The target is bacterial demethylmenaquinone methyltransferase.

Target sequence: MAAAELDTQSIQKAYARWAPIYDALFGSITVTGRKAAVAAATRVGGRILEVGVGTGIALPDYGSGCRVIGFDLSFDMLKIARKRADDGLGHVEGILQMDAGRLAFADASFDCVVAMYLITVVPDPEGVMRELNRVCKPGGEVILVNHFAAEGGIRALIEKAAAPFGDKLGWHPDFPFARVTGEKELSVIEKRSAGFGGLFTLVRFRKAGGPQASAG

Starting binder: MTEEEREEIIKKTLKEFKEYIEENDITDYEDRKSVFEYLMLQAHEETGDEEVFNLLAMFYLLVFGFKPDQ

Predicted structure:
Amino acid sequence: MAAAELDTQSIQKAYARWAPIYDALFGSITVTGRKAAVAAATRVGGRILEVGVGTGIALPDYGSGCRVIGFDLSFDMLKIARKRADDGLGHVEGILQMDAGRLAFADASFDCVVAMYLITVVPDPEGVMRELNRVCKPGGEVILVNHFAAEGGIRALIEKAAAPFGDKLGWHPDFPFARVTGEKELSVIEKRSAGFGGLFTLVRFRKAGGPQASAG
Amino acid sequence: MTEEEREEIIKKTLKEFKEYIEENDITDYEDRKSVFEYLMLQAHEETGDEEVFNLLAMFYLLVFGFKPDQ
Repeated sequence: MAAAELDTQSIQKAYARWAPIYDALFGSITVTGRKAAVAAATRVGGRILEVGVGTGIALPDYGSGCRVIGFDLSFDMLKIARKRADDGLGHVEGILQMDAGRLAFADASFDCVVAMYLITVVPDPEGVMRELNRVCKPGGEVILVNHFAAEGGIRALIEKAAAPFGDKLGWHPDFPFARVTGEKELSVIEKRSAGFGGLFTLVRFRKAGGPQASAG
Repeated sequence: MTEEEREEIIKKTLKEFKEYIEENDITDYEDRKSVFEYLMLQAHEETGDEEVFNLLAMFYLLVFGFKPDQ
């Protein structure tokens, strides 16, 4: 078996030869998708809910016309997010601790709901999608950025091979897109690559029905 | 290179990785990462095909690109 003859020194020499390329290629892999989602939400404007706000790293990037509420389950993350928001982010209206599966917001409260790198790691993705749909206004948008399983080909083969390694981290690279399409009021209006050769996908849903005053 | 040839190289590389770490009882995250980095680069050098590199890099990122608290 050819792989059994590898030695540590050969591996280290190969890595050292490619290290500058590795650093450029494998920097923060979530940045492109995050910026794309925030830009899309900014184009919607109005009252924005960021689901799974984490440390609030996206909060400064929302543009003019946005009023943002963020939430996460993690108290430790929210400490950082609140400090960041308090540091001059006047467009951030609140940072809350909340479960994405049981949102404490009224129906049709937000012009745009954004969930980045979240839906594939929650216990009940379909339930979360129901809540995102519920709190989104008719004519508003729900925006996701996640890795979704390829339908076939070499990429699907890669994802299947990677899946056993992902179990320890609590996420699955074979998470099918169909799991987020069950809300009949939400129609996909954009689905495109959002980083590194299609590793992450940006999805924009439009919620059916719109008030007469939905002009932006 | 044909898509079929590319697929066979990807399958071979992934198989070599799994067999190598299993046969050598490599369980450490950083050691596994280094093994795959070597195989990925070797496959690219042998083929000269940028698509082979990009597809193997996808596996790399799916397995090694995320850590629990980062």

All structures and outcomes described here come from computer predictions evaluated at the binding interface, not from measurements.

The first trial, Ala57→Thr in the binder's third helix, comes out level with the parent sequence in the prediction. Alanine rests against target Phe26, whereas threonine finds no steady partner, suggesting that this small contact matters little. The parent sequence is kept, as it is whenever a trial fails to come out ahead.

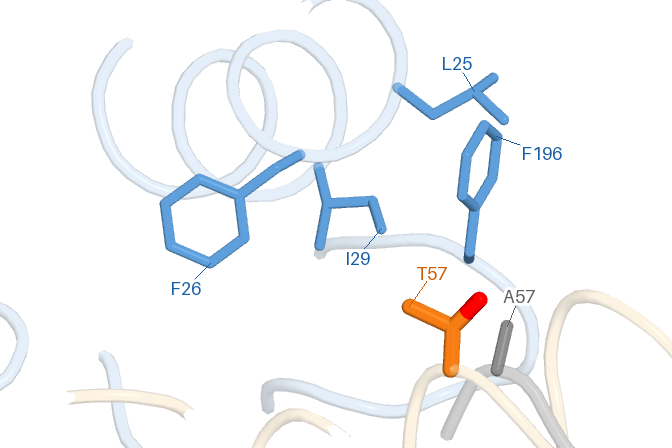
Ala57→Thr, with the old side chain gray, the new one orange, and target Leu25, Phe26, Ile29 and Phe196 blue. Dashes in these pictures mark polar contacts in a single prediction; a bond that most other predictions lack is treated as absent in the text.

Glu23→Arg, in the first helix, leaves the prediction about where it was. Neither side chain holds a contact with the target, which probably explains why reversing the charge is tolerated.

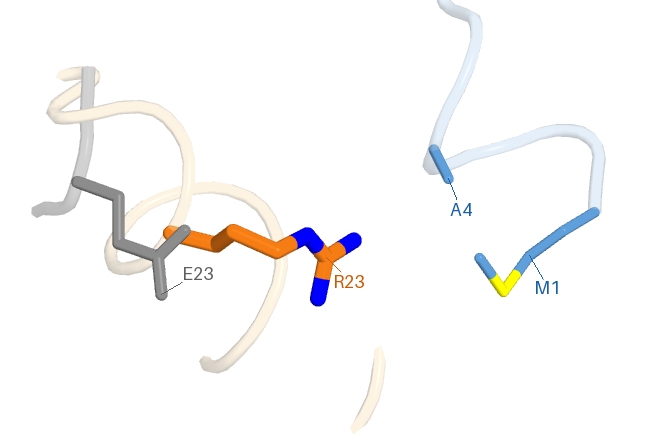
Glu23→Arg near target Met1 and Ala4.

Leu55→Phe in the third helix and Phe66→Gln in the following loop together finish even with the parent sequence. Phe55 keeps leucine's contacts with target Ile154 and Ile158 and adds Arg155, while Gln66 gives up target Ile29, Trp171 and Phe200. A gain may offset a loss, or both may be minor.

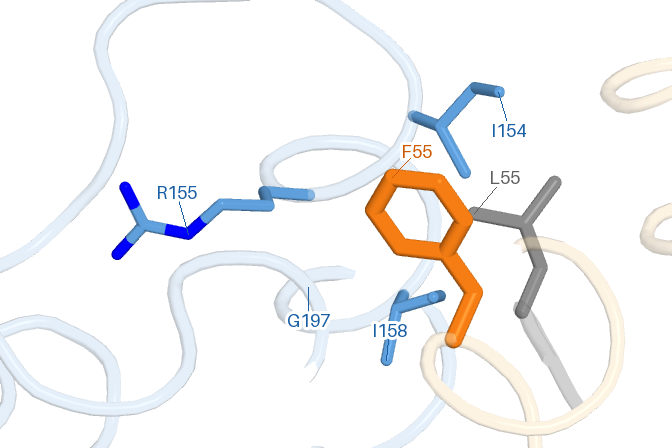
Leu55→Phe beside target Ile154, Arg155 and Ile158.

Phe66→Trp comes out neither ahead nor behind. The larger ring stays against target Trp171 and trades Ile29 and Phe200 for Leu169, apparently exchanging one hydrophobic resting place for a comparable one.

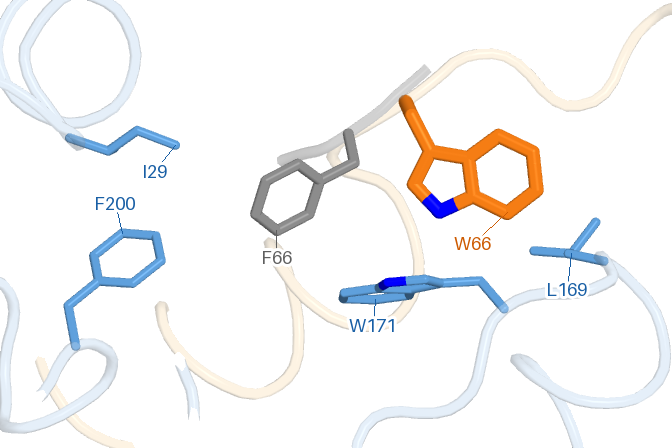
Phe66→Trp with target Ile29, Leu169, Trp171 and Phe200.

With Tyr20→His, in the first helix, the prediction holds steady. Histidine still touches target Leu6 but lacks tyrosine's hydrogen bond to that residue's backbone, so the bond seems dispensable.

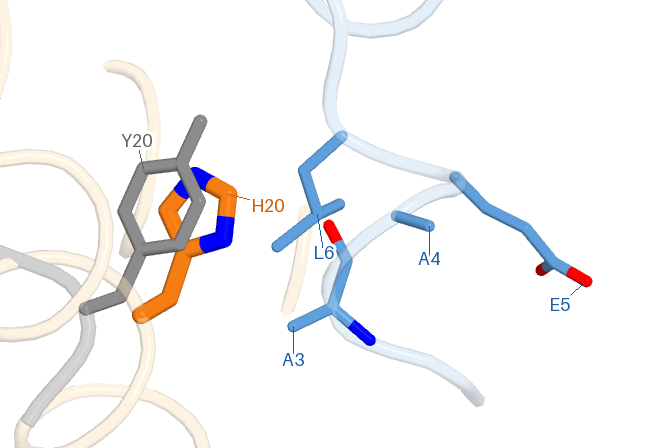
Tyr20→His beside target Ala4, Glu5 and Leu6.

Lys11→Met and Ile21→Phe, both in the first helix, come out behind. In the parent sequence, Lys11 lies against target Leu157 and Ile21 against target Phe165. The mutant cannot be placed reliably on the target, so there are no new contacts to show which mutation is responsible.

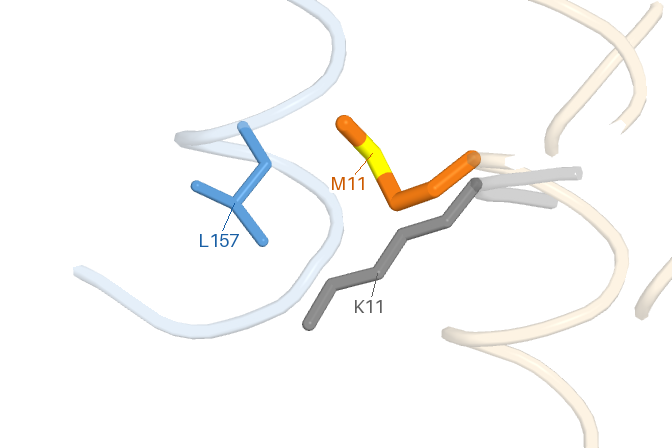
Lys11→Met next to target Leu157.

Pairing Tyr20→His with Phe59→Ile puts the design far behind, and its position on the target becomes uncertain. Because Tyr20→His alone is tolerated, suspicion falls on Phe59→Ile in the third helix. The original ring covers target Ile158, Ala161 and Ala162, a hydrophobic patch that the smaller, branched isoleucine may fill poorly.

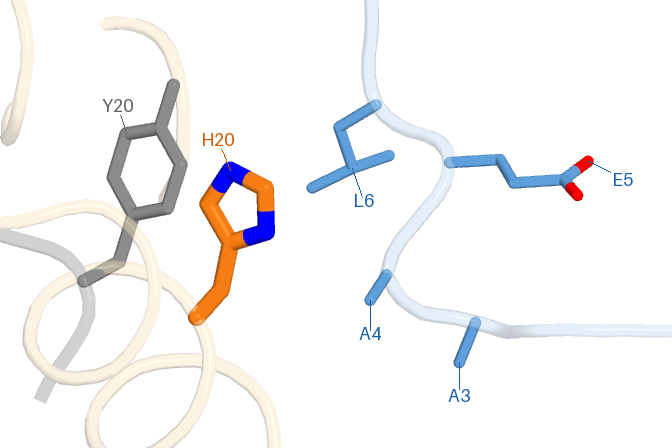
Tyr20→His with target Ala3, Ala4, Glu5 and Leu6.

Glu37→Leu in the second helix, together with Leu55→Tyr, comes out ahead in the prediction. Glu37 touched target Tyr15 and made a backbone hydrogen bond to Tyr22; leucine nestles among target Tyr15, Trp18, Ala19 and Tyr22, a largely aromatic surface that should suit a nonpolar side chain. Tyr55 retains the contacts with target Ile154 and Ile158. Elsewhere, binder Glu30 gains a hydrogen bond to target Tyr15 and binder Lys33 a salt bridge to target Asp23, although binder Arg32 approaches the like-charged target Lys168. The contacts hint at Leu37, but neither mutation is tested alone. Both enter the parent sequence.

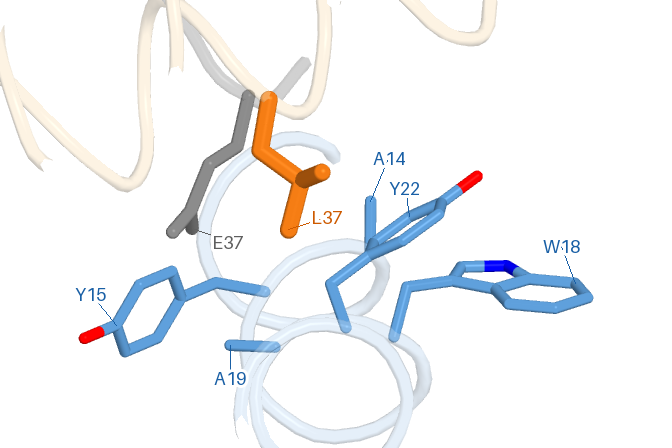
Glu37→Leu among target Tyr15, Trp18, Ala19 and Tyr22.

Leu62→Lys in the third helix and Gly65→Ser in the loop fall far behind, with no dependable bound arrangement. Leu62 is surrounded by target His147, Glu159, Ala162, Trp171, Pro173 and Leu199, and burying a charge there is probably costly. Gly65 has no lasting target contact, but replacing it could also restrict the loop's shape.

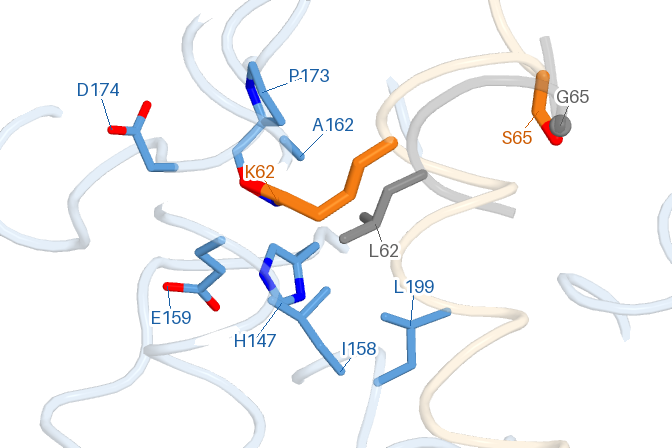
Leu62→Lys and Gly65→Ser with target His147, Glu159, Ala162, Pro173 and Leu199.

The prediction places Tyr20→Leu with Tyr55→Pro behind the parent sequence. Leu20 keeps target Leu6 but loses Ile11, while Pro55 still meets target Ile154 and Ile158. Proline lacks the backbone hydrogen that helices use for bonding, so strain in the third helix may contribute alongside the lost packing.

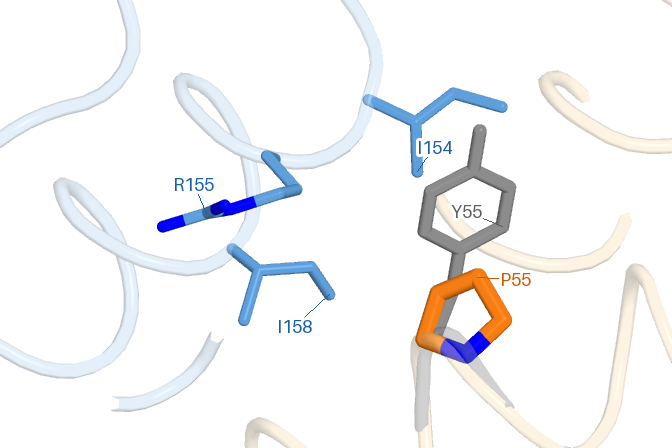
Tyr55→Pro beside target Ile154, Arg155 and Ile158.

Ala57→Thr is tried again on the current parent sequence and comes out far ahead. Here alanine has no steady target partner, whereas threonine reaches target Tyr22, and binder Phe66 picks up target Phe26. The same mutation made no difference at the start, so Leu37 and Tyr55 have plausibly shifted the fit enough for the extra bulk to become useful. Thr57 is carried forward.

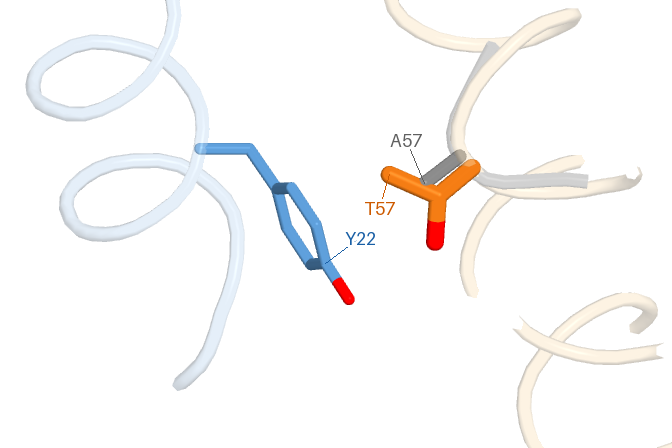
Ala57→Thr next to target Tyr22.

Phe53→Leu and Met58→Tyr, both in the third helix, move the design ahead. Position 53 only grazes target Tyr22 before and after. Met58 touched target Arg155, while tyrosine also spreads over Ile158, Glu159 and Leu199 and hydrogen bonds to Glu159. That broader coverage is a plausible explanation, though the trial does not separate the mutations. Both join the parent sequence.

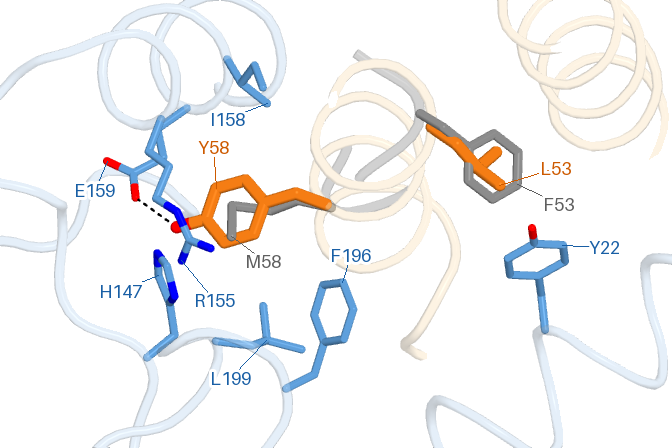
Met58→Tyr and Phe53→Leu with target Tyr22, Arg155, Ile158, Glu159 and Leu199.

In the second helix, Tyr29→Glu with Leu39→Phe comes out behind. Position 29 stays clear of the target in both forms, and position 39 switches from target Leu6 to Met1. Binder Phe66 also loses target Phe26, while binder Thr57 gains a hydrogen bond to target Tyr22. These mixed changes do not clearly explain the setback.

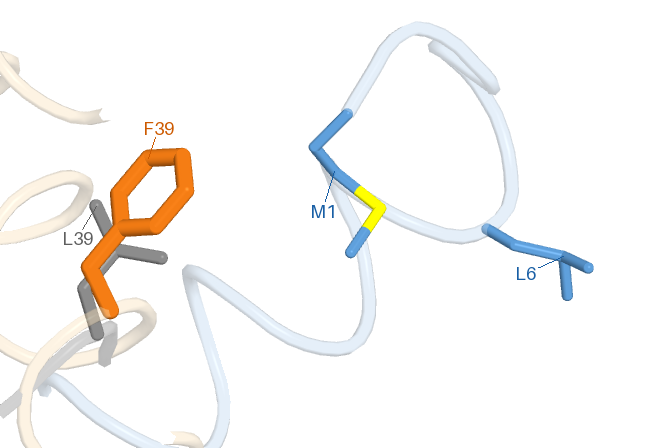
Leu39→Phe near target Met1 and Leu6.

Leu41→Glu, also in the second helix, ties with the parent sequence. Leucine's packing against target Trp18 gives way to a hydrogen bond with that residue and a salt bridge with target Arg17. The new polar bonds may only repay the lost packing and the cost of stripping water from a charge.

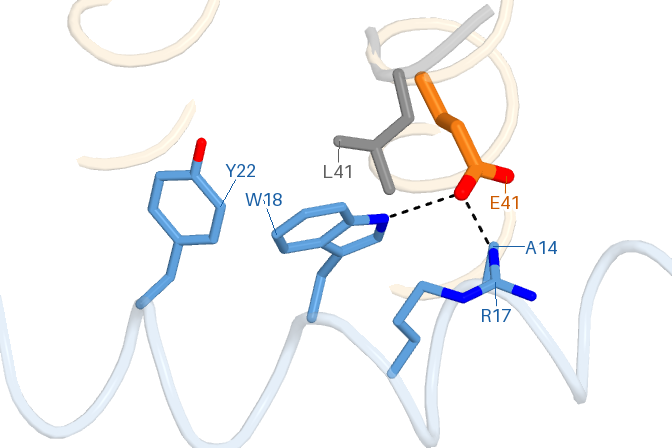
Leu41→Glu beside target Arg17 and Trp18.

Tyr38→Phe in the second helix and Tyr58→Phe make no appreciable difference to the prediction. Phe38 keeps target Ser10 and Ile11 but lets go of Leu6 and Ala14. Phe58 loses the hydrogen bond to target Glu159, yet preserves the packing and adds target His147. At both positions, the ring seems to matter more than its hydroxyl.

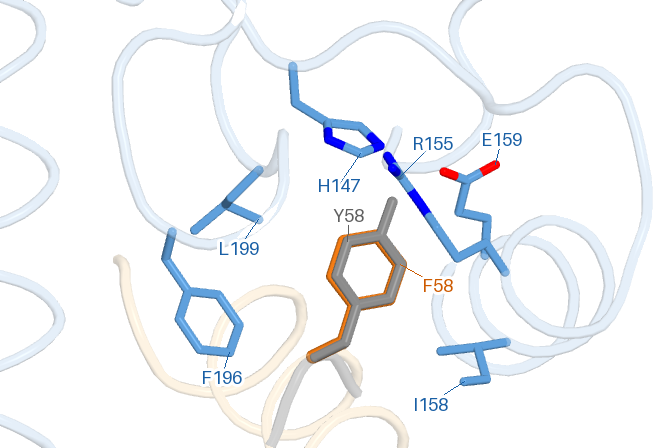
Tyr58→Phe among target His147, Arg155, Ile158, Glu159 and Leu199.

Lys33→Asn and Tyr38→Val, both in the second helix, leave the design far behind. The shorter, neutral asparagine loses lysine's salt bridge to target Asp23 and its contact with Tyr15, and merely brushes Tyr22. Binder Glu30, Ser34 and Leu37 also disengage from target Tyr15. Val38 touches the same target residues as tyrosine did, but is smaller and less suited to a helix, so either mutation could unsettle this stretch.

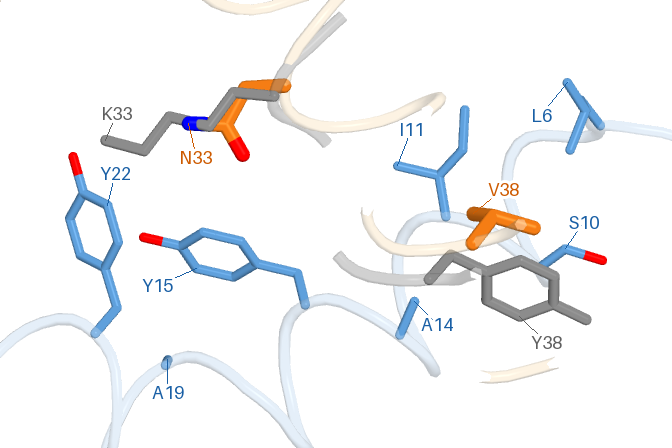
Tyr38→Val and Lys33→Asn with target Leu6, Ile11, Ala14, Tyr15 and Tyr22.

Phe66→Ser comes out behind in the prediction. Serine keeps target Phe26 but no longer reaches Trp171 or Phe200, so lost aromatic packing is the likely cost. Glutamine was tolerated here in an earlier parent sequence alongside Leu55→Phe, which suggests that the ring's value depends on the rest of the binder.

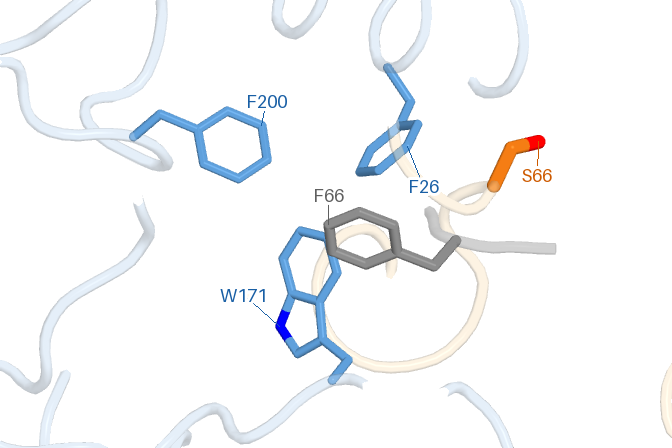
Phe66→Ser beside target Phe26, Trp171 and Phe200.

The best design carries Glu37→Leu, Phe53→Leu, Leu55→Tyr, Ala57→Thr and Met58→Tyr. It comes out far ahead of the starting binder, with a confidently predicted interface.

Final binder: MTEEEREEIIKKTLKEFKEYIEENDITDYEDRKSVFLYLMLQAHEETGDEEVLNYLTYFYLLVFGFKPDQ

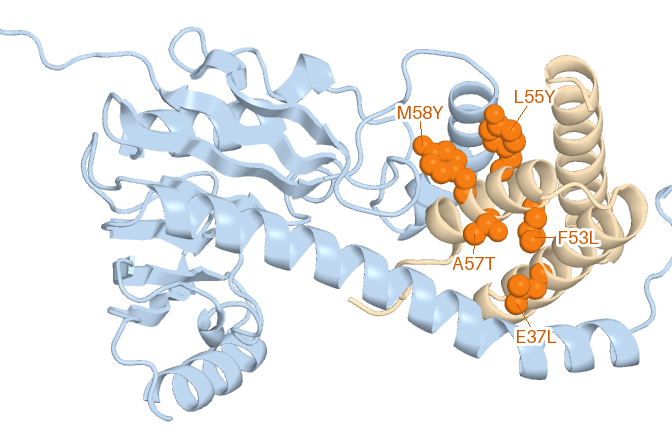
The whole final complex, with the target pale blue, the binder pale orange, and side chains that differ from the start as orange spheres.

The predictions favor a binder that covers two largely hydrophobic target surfaces. Against the target helix bearing Tyr15, Trp18 and Tyr22, they favor leucine at binder position 37, an aromatic ring at 38 and a lysine at 33 that can reach target Asp23. Threonine at 57 helps once Leu37 and Tyr55 are present. Against the surface around target Ile158, Ala162 and Leu199, they favor aromatic rings at binder positions 58 and 59 and leucine at 62, with tyrosine alongside at 55. In the final design, a ring at 66 extends the packing to target Trp171 and Phe200.

The predictions argue against a charge at binder position 62, proline at 55, and smaller side chains at 33, 38 and 59, although each warning rests on paired mutations. Serine at 66 falls behind on its own. Extra polar bonds, as at position 41, bring no automatic gain in predicted binding, and a mutation that changes nothing in one parent sequence can be worth revisiting in another.